# Mutating a nanobody against a DUF2267 domain-containing protein

Target, a DUF2267 domain-containing protein from an unclassified Polaromonas: MTMPDERTRSLRWGFEFLGEMLSDETIEDSLRAAAQRLLLTYPRPDQILEWIEADAPGLPQAASEALVGASALWTRLQFSHQGTQETRHTLRFVQRHFPEPWLSQLLGSAPREGLRSWLLPEEPEDWEYGRGAS

Starting nanobody: EVQLVESGGGLVQAGGSLRLSCAASGFSISKALPTWYRQAPGKEREWVAAIFRKGYPLYADSVKGRFTISRDNSKNTVYLQMNSLKPEDTAVYYCNVWLFYNFESDYSYWGQGTQVTVSS

Folding the sequences together gives this model.
């Protein structure tokens, strides 16, 4: 199971990774164009922080769609075998913690508890206790 | 000690140009994601441009084709070249950086801002 701090880190790395894809000339134009389009609405680090601080009830629709699109793009890049060794290494890191189970909630509804509980680091004991207590 | 100092703002007539600088100290800009924001009085802060570590620039639609963000890692400085300025570009411009490895409550650092005023 992915922890909230791992989710936050993955989202931030995903933003940076989209930029790295655009600069990696070993990746075909169609994949780089997809990354460029996703950057239009993919959450920037400053937006993520603002939403966490506000304890927003969910993500804007366009941001949610960009995260789903990014997850699909990671898979497309993975099976294309394109990218430098550094790009492929970063891809494995981003994919490991990218919130795949969380994505279905992004498409249809806000998290019940708000974004702060999802994206901020929690102590393992607090996480297990809180989940079990409710 | 992390510090960002913006400079280069001023008063300019519409159609003119300014070059903003953001000089960083206390960390290497080469490991950061520099971003420019602006805020006009009474308005919300607006994202303007960012430059990825490998140099790919990203711009808000309102400034595309007129503004150019760049970085000089040897001078630890980020620049914003602003051409074809319009009165609606009038704002305090802020430099912000994200350190790639930092997810703390201070995920980013801000400069003090530099005023840009574009007269018609």
């Amino acid at each position: 199971m992915t922890m909230p701090d791992e989710r936050t880190r993955s989202l931030r790395w995903g933003f940076e990774f989209l930029g790295e894809m655009l600069s990696d000339e070993t990746i075909e134009d169609s994949l780089r164009a997809a990354a460029q389009r996703l950057l239009l609405t993919y959450p920037r680090p400053d937006q993520i922080l603002e939403w966490i601080e506000a304890d927003a009830p969910g993500l804007p629709q366009a941001a949610s769609e960009a995260l789903v699109g990014a997850s699909a793009l990671w898979t497309r890049l993975q099976f294309s075998h394109q990218g430098t060794q550094e790009t492929r290494h970063t891809l494995r890191f981003v994919q490991r913690h990218f919130p795949e189970p969380w994505l279905s909630q992004l498409l249809g509804s806000a998290p019940r508890e708000g974004l702060r509980s999802w994206l901020l680091p929690e102590e393992p004991e607090d996480w297990e206790y809180g989940r079990g207590a409710s | 000690e992390v510090q960002l100092v913006e400079s280069g703002g001023g008063l300019v007539q519409a159609g003119g140009s300014l070059r903003l600088s953001c000089a960083a100290s206390g960390f290497s800009i080469s490991k950061a994601l520099p971003t420019w924001y602006r805020q006009a009085p009474g308005k919300e802060r607006e994202w303007v441009a960012a430059i990825f570590r490998k140099g790919y620039p990203l711009y808000a639609d309102s400034v595309k084709g007129r503004f150019t963000i760049s970085r000089d890692n040897s001078k630890n400085t980020v620049y914003l070249q602003m051409n074809s300025l319009k009165p609606e570009d009038t704002a305090v411009y802020y430099c912000n950086v994200w350190l790639f490895y930092n997810f703390e409550s201070d995920y980013s650092y801000w400069g003090q801002g530099t005023q840009v005023t574009v007269s018609s």

The site was mostly helical. The target offered hydrophobic side chains at W13, F15, L22, L39, P45 and F93, among basic R9, R12 and R44 and acidic E16, E20, D46 and E86. All structures and binding effects described here were computed, not measured.

Each mutant was made from the best design so far, called the parent sequence, and compared with it. Mutations always refer to the nanobody, which is numbered sequentially rather than by an antibody scheme.

## W98I

W98 in CDR3 lay against the target's R12, P45, D46 and L49. Swapped into the parent sequence, W98I was predicted to impair binding. The mutant could not be placed reliably on the target. Isoleucine probably could not span the surface covered by tryptophan's broad ring.

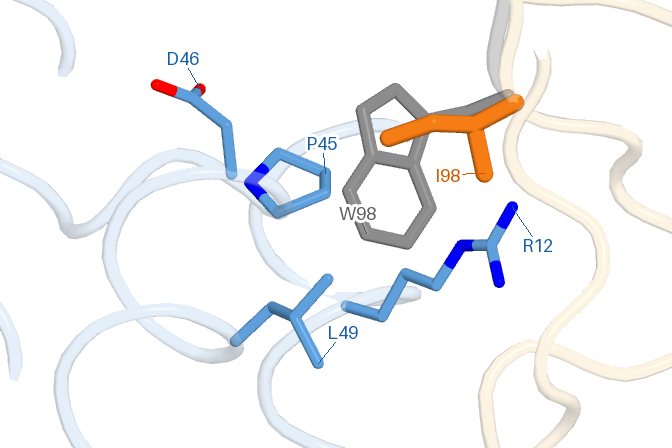
W98I overlaid on the parent's pose near the target's R12, P45, D46 and L49, with the old side chain gray, the new one orange and target residues blue. Dashes in these pictures mark polar contacts in a single prediction; the text follows the consensus of the predictions, so the two can differ.

## L99Y and F100V

In CDR3, L99 had no consistent partner, while F100 rested on the target's W13. With L99Y and F100V in place, predicted binding stayed about level, and neither was kept. The nanobody shifted and V100 met the target's E16, while Y99 also found no steady contact. The new contact may have offset the lost one.

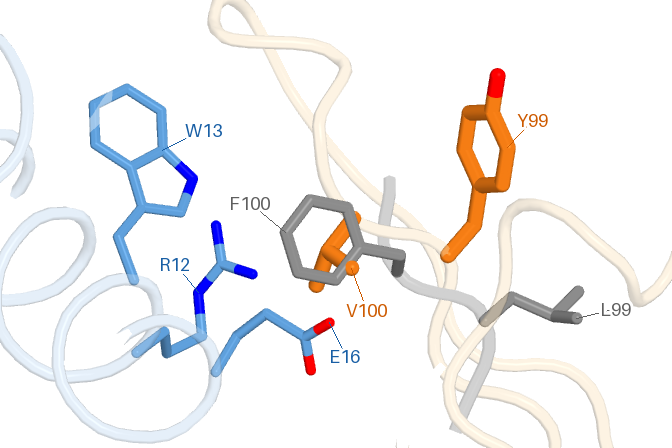
L99Y and F100V, with the target's R12, W13 and E16.

## F52V and L99T

F52 in CDR2 nestled among the target's F15, E16, G19 and L39, whereas L99 lacked a stable contact. The F52V and L99T mutant was a weaker predicted binder than the parent sequence. No dependable pose emerged. Losing the well-surrounded ring was the likelier cause, though the paired mutations could not be separated.

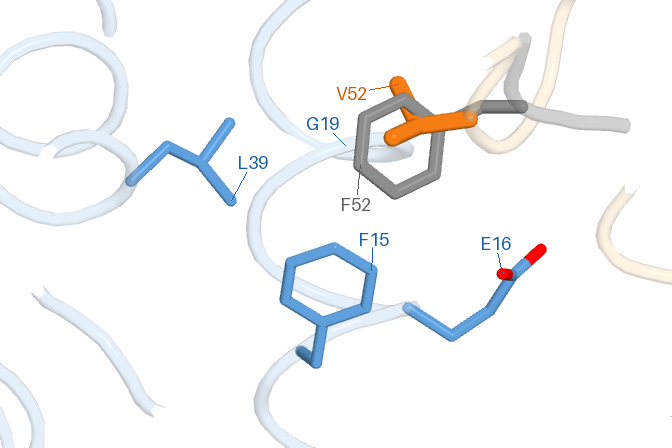
F52V overlaid on the parent's pose, with the target's F15, E16, G19 and L39.

## L33S

L33 in CDR1 touched the target's F15 and P45. Set against the parent sequence, the L33S mutant was a stronger binder in the model, and it became the new parent. The pose moved, S33 formed a hydrogen bond to the target's E16, and the nanobody's W98 lost contact with the target's L49. In this arrangement, pairing a hydroxyl with a carboxylate apparently made up for the hydrophobic contact given up.

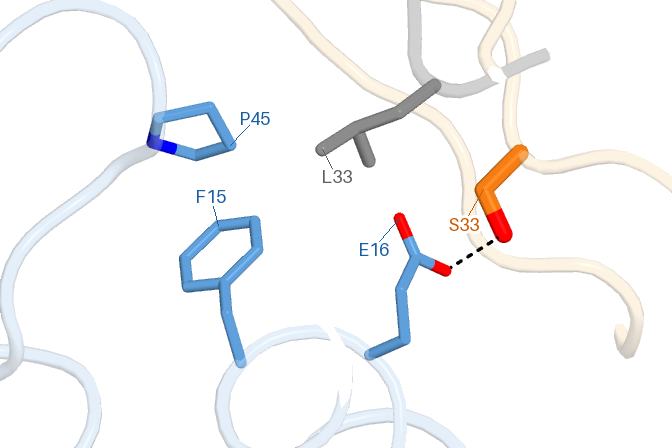
L33S, with the target's F15, E16 and P45.

## S108D

S108 in CDR3 only grazed the target's D126 and Y129. Introducing S108D did not appreciably alter computed binding, so the parent stood. In a shifted pose, D108 made a salt bridge with the target's R12, and the nanobody's W98 reached the target's W13. However, the nanobody's W110 lost a hydrogen bond to the backbone of the target's E128. These gains and losses may have cancelled.

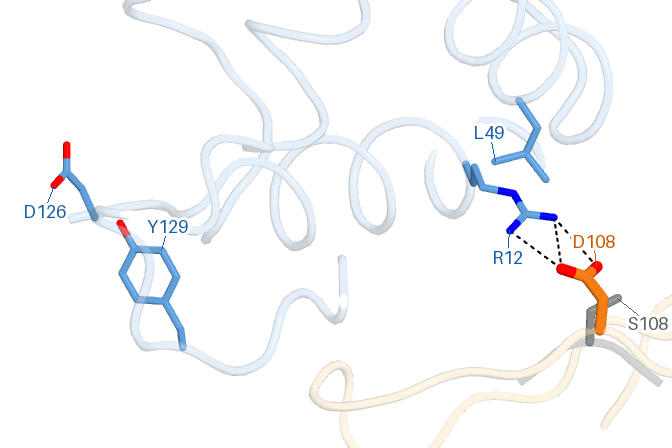
S108D, with the target's R12, L49, D126 and Y129.

## F52I

F52 still sat against the target's F15, E16, G19 and L39. With F52I in place, predicted binding fell sharply. The model found no convincing complex. Isoleucine is hydrophobic too, so this result and the earlier valine mutant suggested that ring size and flatness mattered. Target residue G19 has no side chain, which may leave room for a ring to lie against the helix.

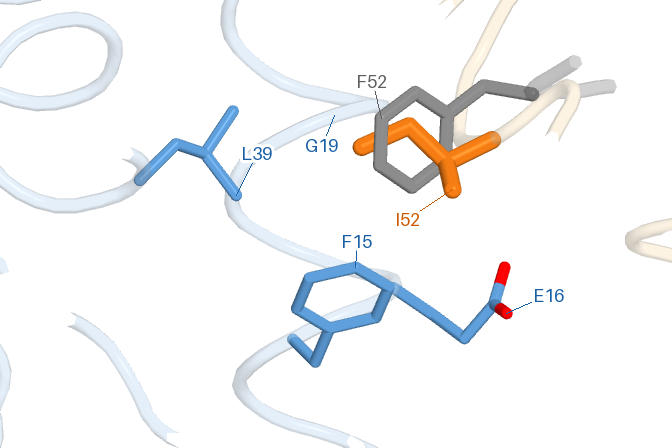
F52I overlaid on the parent's pose, with the target's F15, E16, G19 and L39.

## L58R and N96D

L58 in CDR2 contacted the target's F15, and N96 in CDR3 brushed its Y129. The L58R and N96D mutant was predicted to bind far more weakly than the parent sequence. Its placement was uncertain. Arginine may have suited the hydrophobic patch poorly, but the new aspartate could also have been responsible.

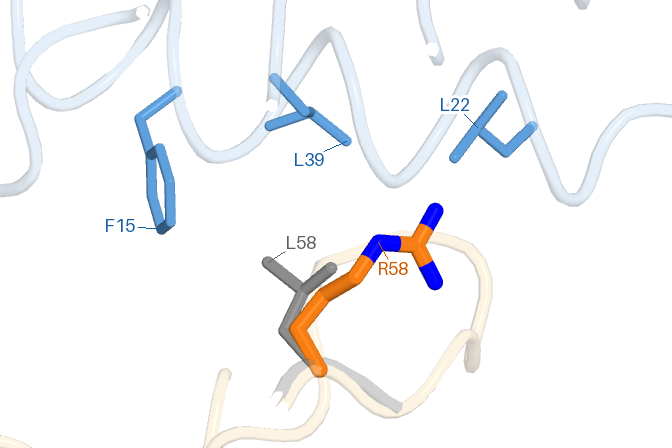
L58R overlaid on the parent's pose, with the target's F15, L22 and L39.

## F103L and D106G

In CDR3, F103 leaned on the target's W13 and F93, while D106 lay against its R9 and formed salt bridges with R9 and R12. Compared with the parent sequence, the F103L and D106G mutant was a weaker predicted binder.

The pose changed. L103 touched the target's T90 and F93, and G106 only skimmed F93. The nanobody's S33 switched its hydrogen bond from the target's E16 to E20, and the nanobody's E44 reached the target's L49 and P121. Contacts from Y37 to the target's D46 and from F52 to its F15 disappeared. Losing the ring, the charge or both could have driven the decline.

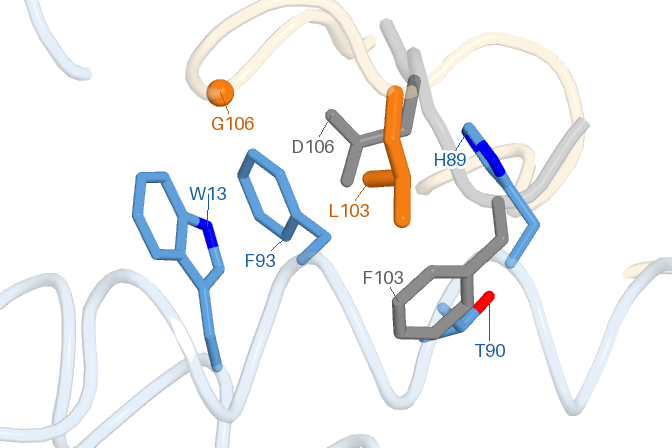
F103L and D106G, with the parent overlaid on the mutant's pose near the target's W13, H89, T90 and F93.

## S33G

S33 was hydrogen bonded to the target's E16. Swapped into the parent sequence, S33G severely impaired modelled binding. No pose could be trusted. Glycine offers neither serine's hydroxyl nor leucine's hydrophobic surface, so it probably lost both ways of engaging the target.

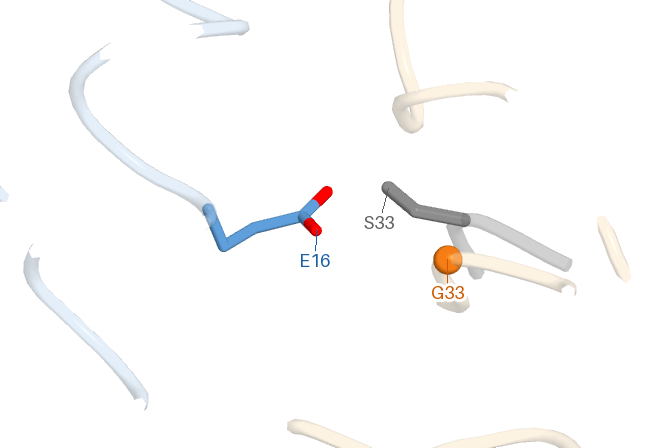
S33G, with the target's E16.

## R53Y

R53 in CDR2 formed salt bridges with the target's E20 and E86. With R53Y in place, computed binding dropped steeply. The mutant lacked a well-defined pose. Tyrosine can donate a hydrogen bond but carries no positive charge, which this acidic patch probably required.

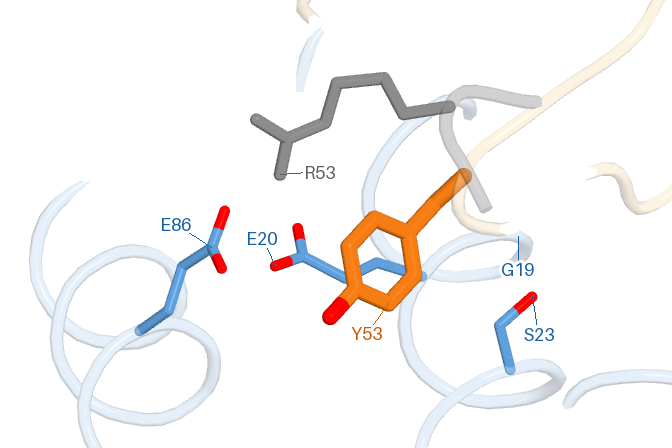
R53Y overlaid on the parent's pose, with the target's G19, E20, S23 and E86.

## S28T and P34G

Neither S28 nor P34, both in CDR1, had a lasting contact with the target. The S28T and P34G mutant was a stronger predicted binder than the parent sequence and replaced it, carrying S33 along.

The new residues made no steady contacts either. Elsewhere, the nanobody's Y37 gained a hydrogen bond to the target's D46, while W47 lost its contact with that residue. R53 gained packing against the target's W13 and a backbone hydrogen bond with its E16. The effect seemed indirect. Replacing rigid proline with flexible glycine may have let the loop settle differently, but neither mutation was tested alone.

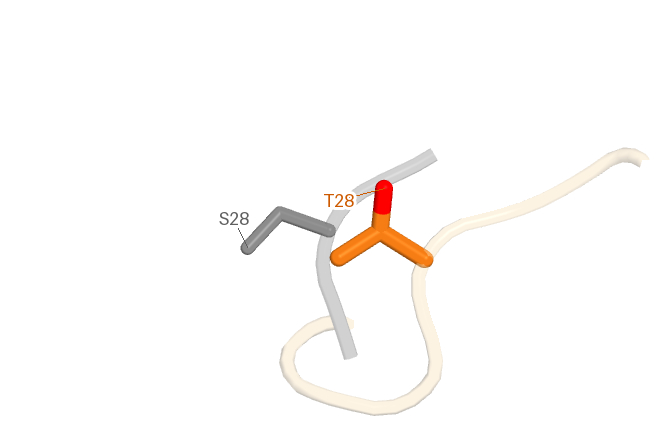
S28T, with no target residue close enough to be drawn.

## F100L

F100 now lay against the target's W13 and E16. Set against the parent sequence, the F100L mutant was a weaker binder in the model. L100 kept both partners, and the nanobody's F103 even gained a backbone hydrogen bond with the target's R9. The contacts did not explain the loss. Since valine had been tolerated alongside L99Y in an earlier parent, a ring here was not a universal requirement.

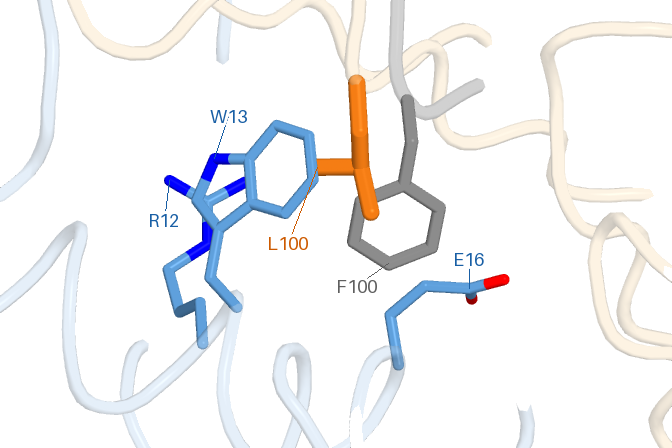
F100L, with the target's R12, W13 and E16.

## S33D

S33 still donated its hydrogen bond to the target's E16. Introducing S33D was predicted to impair binding greatly. No credible pose was obtained. Aspartate would replace a donor with a negative charge beside a glutamate, making repulsion a plausible cause.

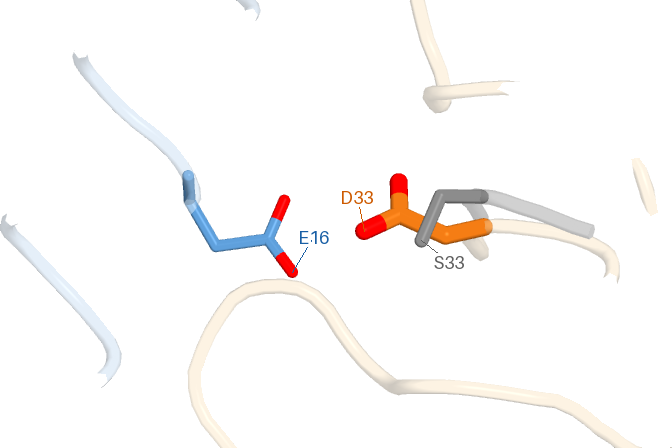
S33D, with the target's E16.

## Y56I

Y56 in CDR2 touched the target's L22 and made a hydrogen bond to its Q36. With Y56I in place, predicted binding fell. I56 contacted the target's L22 and S23, but had no hydroxyl to offer Q36. Tyrosine's combination of a ring and a polar tip probably suited this mixed surface better.

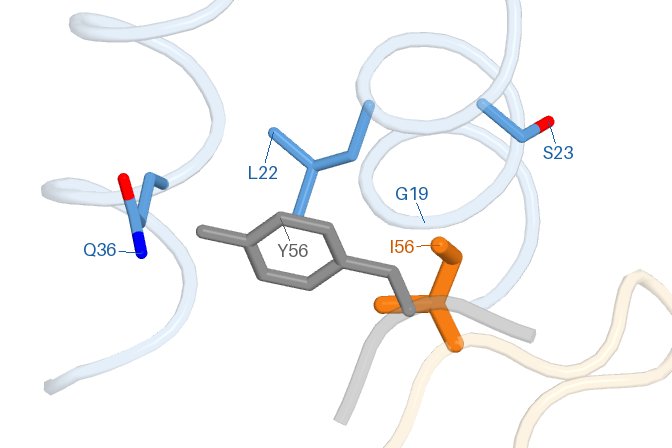
Y56I, with the target's G19, L22, S23 and Q36.

## S33L

S33, hydrogen bonded to the target's E16, was changed back to leucine, this time alongside T28 and G34. The S33L mutant was a far stronger predicted binder than the parent sequence and was kept.

L33 again met the target's F15 and P45. The nanobody also gained a hydrogen bond from Y37 to the target's R44, and packing from R53 to its E20 and from F100 to its R12. Serine had been favored beside S28 and P34, so the preference depended on context. The altered loop may have let leucine fill the hydrophobic patch while its neighbors sat more snugly.

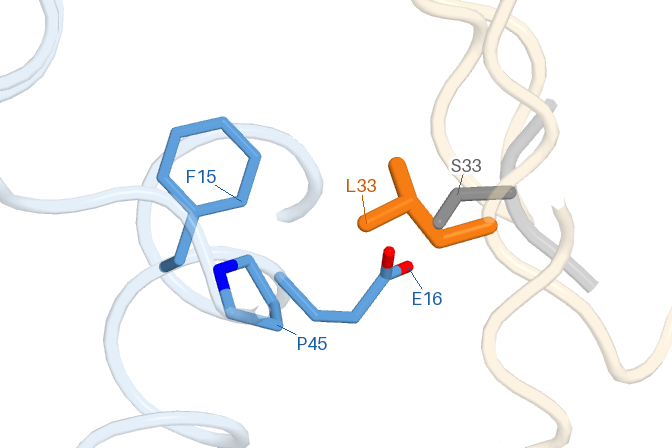
S33L, with the target's F15, E16 and P45.

## The resulting design

The best design overall: EVQLVESGGGLVQAGGSLRLSCAASGFTISKALGTWYRQAPGKEREWVAAIFRKGYPLYADSVKGRFTISRDNSKNTVYLQMNSLKPEDTAVYYCNVWLFYNFESDYSYWGQGTQVTVSS

It differed from the start only by S28T and P34G, yet its predicted binding was far better and its interface was modelled with confidence.

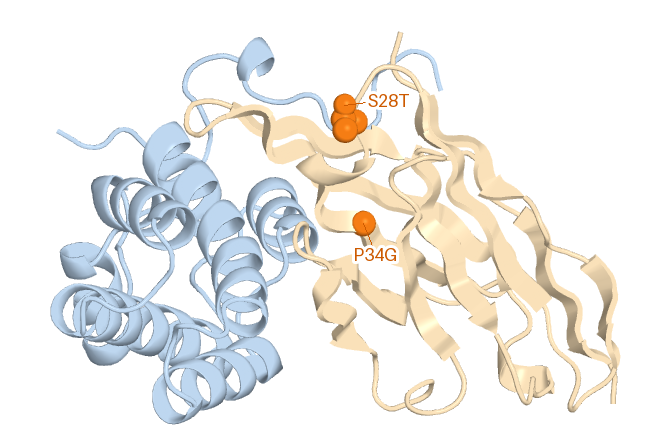
The whole final complex, with the target pale blue, the nanobody pale orange and side chains that differ from the start as orange spheres.

## What this target wants from a binder

The predictions favored hydrophobic cover for the target's F15, L39 and P45, supplied by the nanobody's F52 and L33, with leucine preferred when T28 and G34 were present. They also favored a large ring at 98 against the target's R12 and P45, and tyrosine at 56 for its L22 and Q36. In the later background, phenylalanine at 100 outperformed leucine beside the target's W13.

Complementary charges surrounded these contacts. The nanobody's R53 paired with the target's E16 and E20, K54 with E86, and D106 with R12. F103 covered the target's W13 and F93, though it was only tested together with D106. Framework residues Y37 and W47 engaged the target's R44, and Y37 also its D46, but neither was mutated.

The predictions disfavored aliphatic replacements at 52, 56 and 98, tyrosine in place of R53, and glycine or aspartate at 33. They also disfavored L58R with N96D, and F103L with D106G, as pairs.